Student: What surface does this nanobody cover on its target, a DUF6973 domain-containing protein from Enterobacterales?

Target: MALEEHYEDYKNLSKQITESEKVFFVNDPYSIPIIHSAAQEASNETKRLFGINGHNDLSDAFRHCYFAAMLSRNLGYYDALDYLNAHESSPNNPIREKRMDTQNNYIGADIGRTQKRNSELSAMCFQAAQGGKLALY

Starting nanobody: EVQLVESGGGLVQPGRSLTLSCAASGFTFRILAEGWYRQAPGKQRELVAAISSSRTLYADSVKGRFTISRDNAKNSIYLQMNSLRPEDTALYYCAAYALIGFILLSYWGQGTQVTVSS

Tutor: It covers a largely helical patch around target Y30, I32 and P33, while its CDR3 loop pairs backbone to backbone with target L13, K15 and I17. Numbering is sequential along each chain, without an antibody scheme. All structures and outcomes here are computed, not measured.

Student: Is F102W predicted to strengthen or weaken binding?

Tutor: Neither; predicted binding stays about the same. In CDR3, either ring rests against target E19 and K22, with a backbone hydrogen bond to I17. The larger ring seems to add nothing, so the starting design remains the current lead.

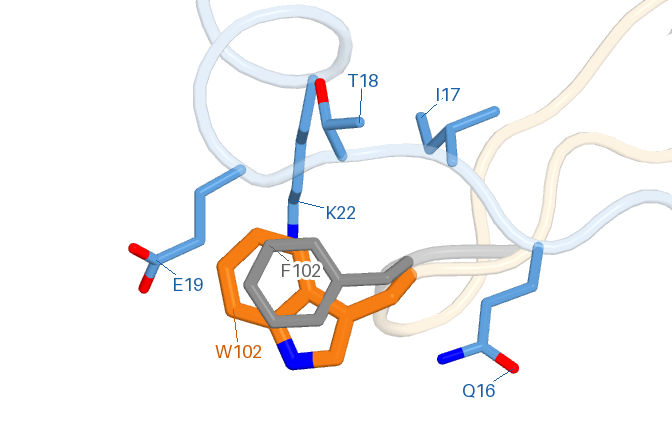
F102W beside target I17, E19 and K22, with the old side chain gray, the new one orange and target residues blue. Throughout, dashed lines are the polar contacts of just the one model drawn; the text goes by what most predictions agree on, which may be fewer bonds.

Student: What's the binding outcome of A33F/S106L?

Tutor: A large predicted reduction. Binder F33 in CDR1 still meets target P33, and L106 in CDR3 adds packing to its backbone bond with target L13. However, binder I103 loses target S14 and Q16, and binder Q44 loses target N44. Added bulk at either position may shift the nanobody.

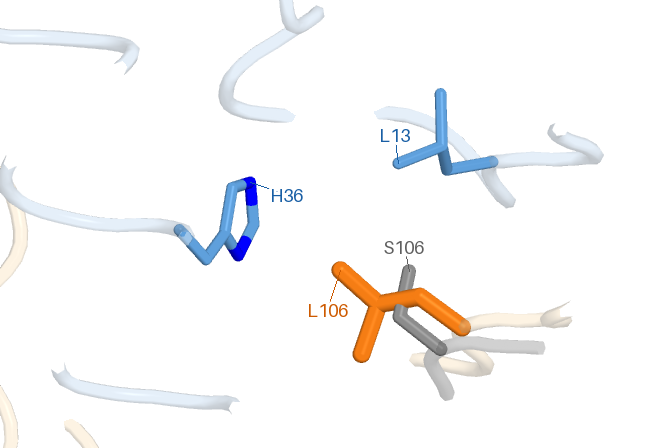
S106L with target L13 and H36.

Student: Pick the word for L99I's binding: stronger or weaker?

Tutor: Stronger, by prediction. In CDR3, L99 only grazes the target, whereas I99 settles against its I17, K22 and F25. Branching nearer the backbone probably fits this largely nonpolar patch better. This variant becomes the current lead.

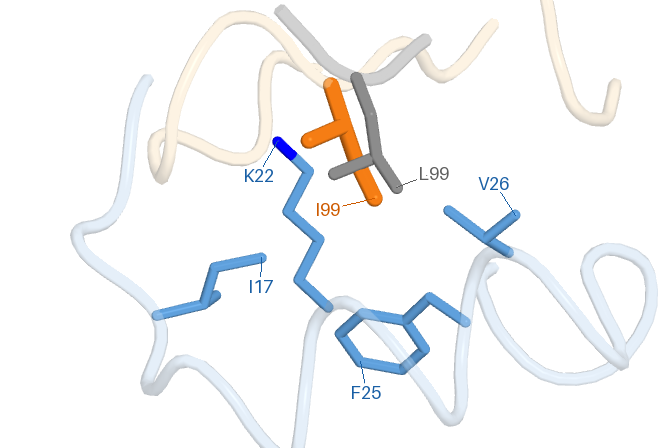
L99I with target I17, K22, F25 and V26.

Student: Is L104D/Y107Q harmful or helpful?

Tutor: Very harmful, the predictions suggest. In the lead's CDR3, L104 contacts target I32 and bonds to K15's backbone, while Y107 touches target N12. The variant cannot be placed reliably, so its contacts are unknown. Charge beside nonpolar I32 could be costly, but this trial cannot separate the mutations.

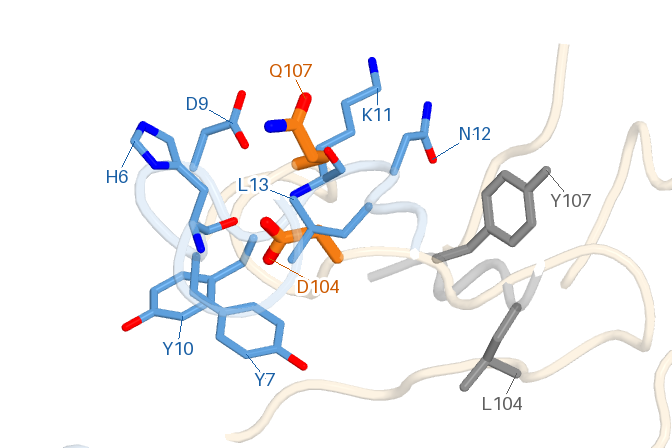
L104D/Y107Q overlaid on the lead's pose, with target Y10, K11, N12 and L13.

Student: Should Y97V/Y107I strengthen or weaken binding?

Tutor: It is predicted to weaken it greatly. In CDR3, Y97 lies against target I32, P33 and H36 and hydrogen-bonds to H36. No dependable binding arrangement emerges for the variant. Valine lacks tyrosine's reach and hydroxyl, which may matter, though replacing binder Y107 beside target N12 could also contribute.

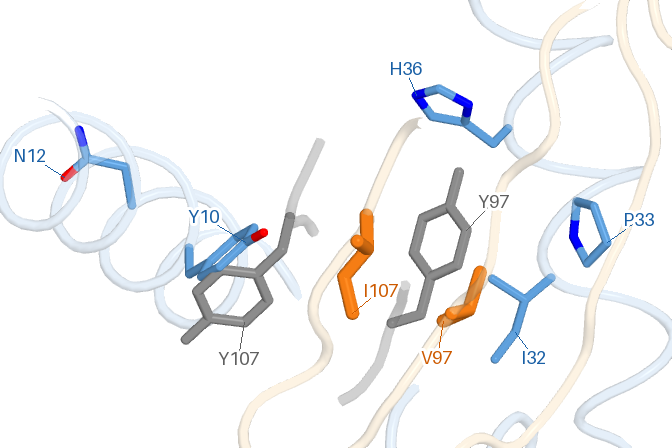
Y97V/Y107I with target N12, I32, P33 and H36.

Student: What happens to binding with E34I/L104D?

Tutor: A steep computed drop. Binder position 34 in CDR1 goes from brushing target P33 to no stable contact, and framework Y37 loses its hydrogen bond to P33. Binder D104 keeps its backbone bond but trades target I32 for I17 and a hydrogen bond to H36. Both trials containing L104D fare badly, suggesting a cost for burying its charge, though neither isolates it.

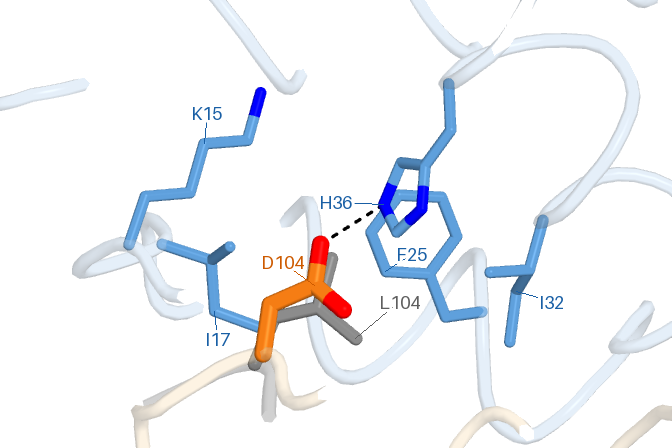
L104D with target K15, I17, F25, I32 and H36.

Student: Stronger or weaker for R55K/I99Y/F102L?

Tutor: Much weaker, as modelled. In CDR2, K55 keeps the salt bridge to target D28 but loses arginine's hydrogen bond to Y30. Binder Y99 gives up target I17 and F25, touching K22 and V26. Binder L102 retains the old contacts and adds others, so the first two mutations are likelier causes.

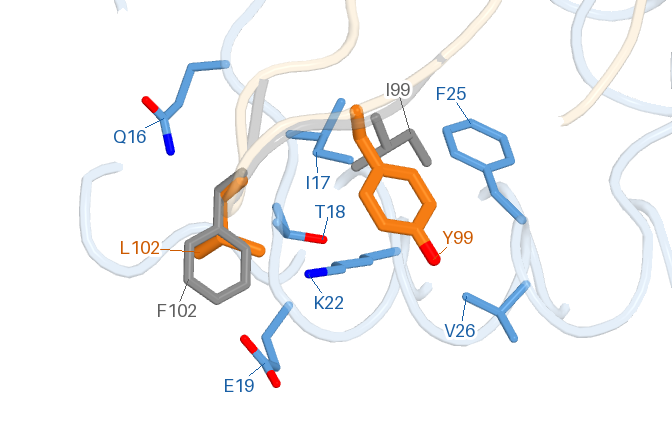
I99Y/F102L with target I17, E19, K22, F25 and V26.

Student: Does F102L/I103Y/L105K harm or help?

Tutor: It helps predicted binding, and all three CDR3 mutations join the current lead. Binder L102 preserves phenylalanine's contacts, Y103 keeps target K15 and Q16 but leaves S14, and K105 adds a hydrogen bond to target S14. Nearby, binder L104 gains target L13 and F25. A polar partner may suit that serine, but no mutation can claim sole credit.

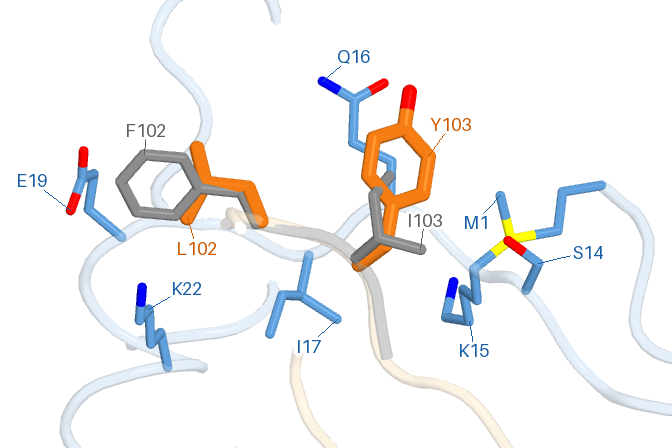
F102L/I103Y with target S14, K15, Q16, E19 and K22.

Student: Is K105T/S106M expected to strengthen or weaken binding?

Tutor: Neither; it is expected to stay about level. Binder T105 still hydrogen-bonds to target S14. Binder M106 keeps the backbone pairing with target L13, giving up serine's other contacts there while reaching H36. Gains and losses seem to cancel, and the lead stays.

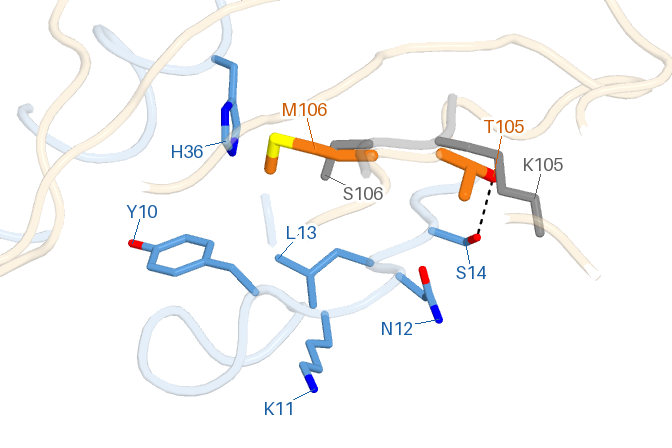
K105T/S106M with target L13, S14 and H36.

Student: What's the outcome of A33L/G101E?

Tutor: A reduction in predicted binding. Binder L33 spreads from target P33 onto P29 and Y30, but its neighbour L32 loses target I32. In CDR3, E101 loses glycine's backbone hydrogen bond to target K22 and forms no salt bridge in return. Either crowding or lost glycine flexibility could be responsible.

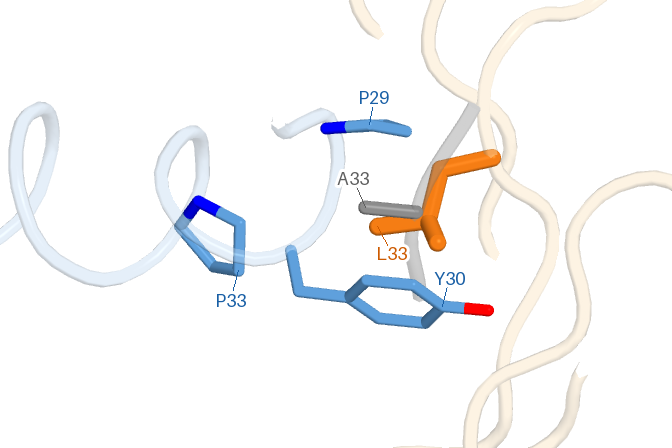
A33L with target P29, Y30 and P33.

Student: Which word fits L104Q: stronger or weaker?

Tutor: Weaker, by prediction. Glutamine keeps the backbone bond to target K15 and contact with I32, but loses L13 and F25. This single mutation supports the inference that the target's nonpolar cluster prefers a hydrophobic side chain.

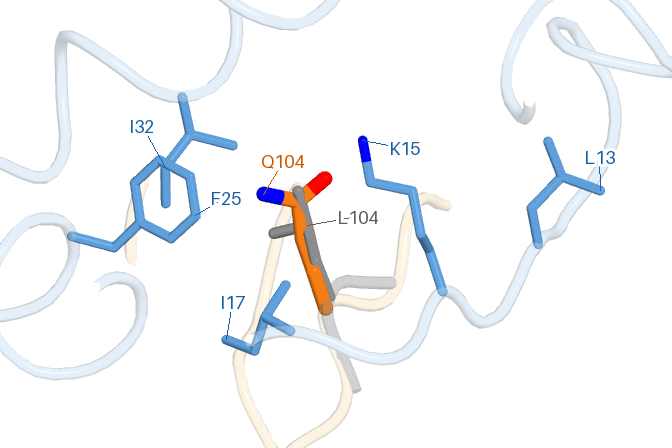
L104Q with target L13, K15, F25 and I32.

Student: Is E34F harmful or helpful?

Tutor: Neither, apparently, for predicted binding. Both side chains merely skim target P33, so this position probably contributes little. The lead is unchanged.

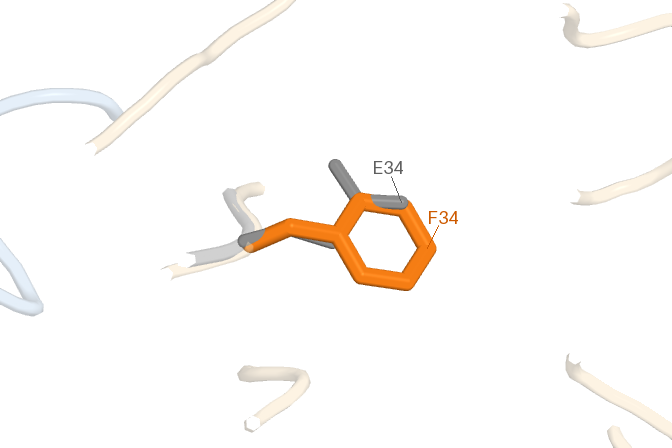
E34F, with no target residue near enough to draw.

Student: Would reverting with Y103I strengthen or weaken binding?

Tutor: Neither; computed binding is about equal. Isoleucine regains target S14 and keeps K15 and Q16, so either residue seems adequate along this strand. The lead keeps Y103.

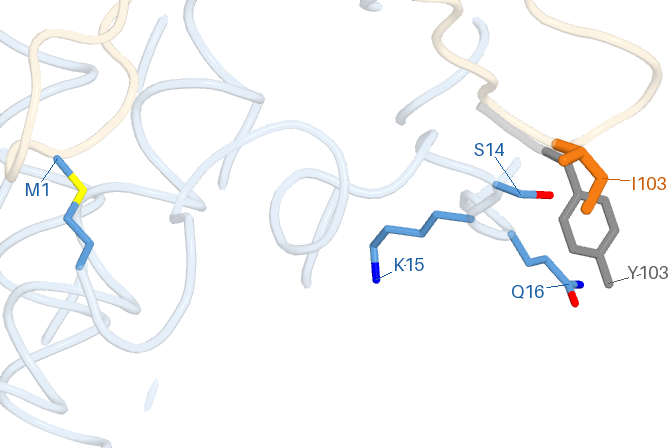
Y103I with target S14, K15 and Q16.

Student: How does binding fare with L57I/Y97I/Y107A?

Tutor: A large predicted loss. In the lead, CDR2's L57 contacts target Y30 and I34, binder Y97 bonds to target H36, and binder Y107 hardly reaches target N12. The variant's placement is too uncertain to read contacts. Losing Y97 is a plausible cause, but both trials replacing it also change Y107.

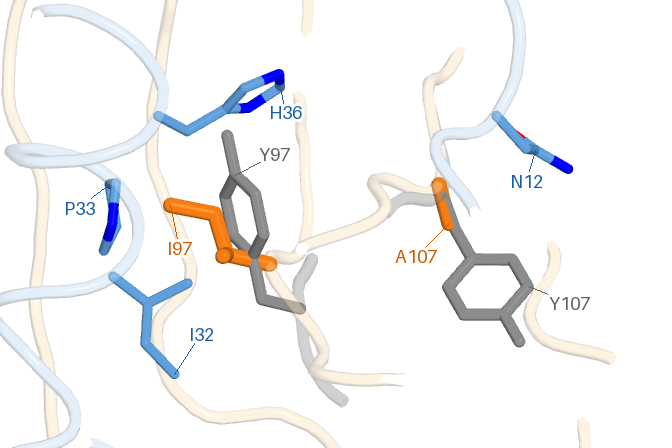
Y97I/Y107A overlaid on the lead's pose, with target N12, I32, P33 and H36.

Student: Stronger or weaker for L57F/Y103I?

Tutor: Stronger, as modelled, so both mutations are kept. Binder F57 holds target Y30 and I34 and also reaches N74, while binder I103 regains target S14. Since Y103I alone changes little, L57F probably supplies the gain, perhaps because its ring covers more of this surface.

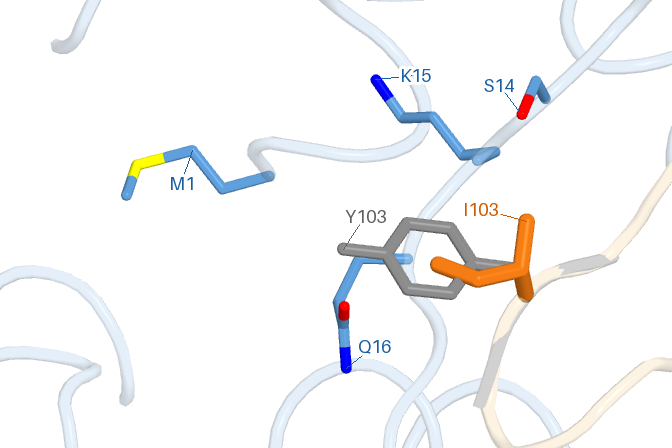
Y103I alongside target S14, K15 and Q16.

Student: Which design is best overall?

Tutor: The one carrying L57F/L99I/F102L/L105K, predicted to bind far better than the start, in a confidently modelled complex.

Its sequence: EVQLVESGGGLVQPGRSLTLSCAASGFTFRILAEGWYRQAPGKQRELVAAISSSRTFYADSVKGRFTISRDNAKNSIYLQMNSLRPEDTALYYCAAYAIIGLILKSYWGQGTQVTVSS

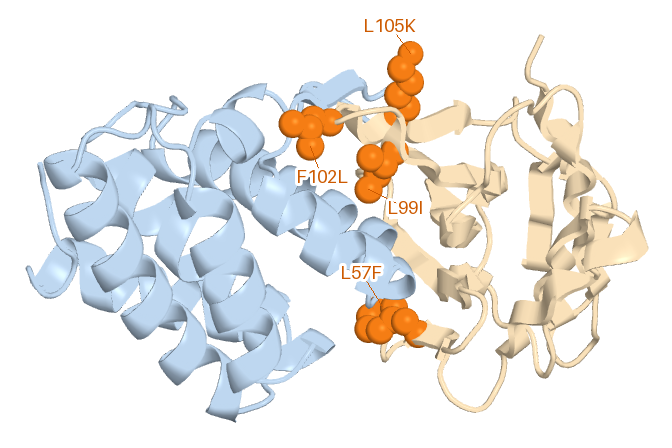
The whole final complex, target pale blue and binder pale orange, with side chains that differ from the start as orange spheres.

Student: So what does this target want from a binder?

Tutor: The predictions favor a CDR3 that pairs with the backbone of target L13, K15 and I17, supported by hydrophobic side chains: isoleucine at binder 99 against target I17 and F25, and leucine at 104 against target L13 and I32. On the helical patch, they favor phenylalanine at binder 57.

Less certainly, because the evidence comes from combined mutations, they favor binder Y97 against target H36, binder R55 against target D28 and Y30, a hydrogen-bonding residue at 105, and small residues at 33 and 101. Binder positions 34, 102 and 103 tolerate some variety. The predictions argue against polar or charged residues at 104 and, more tentatively, against tyrosine at 99 or stripping the rings from both 97 and 107.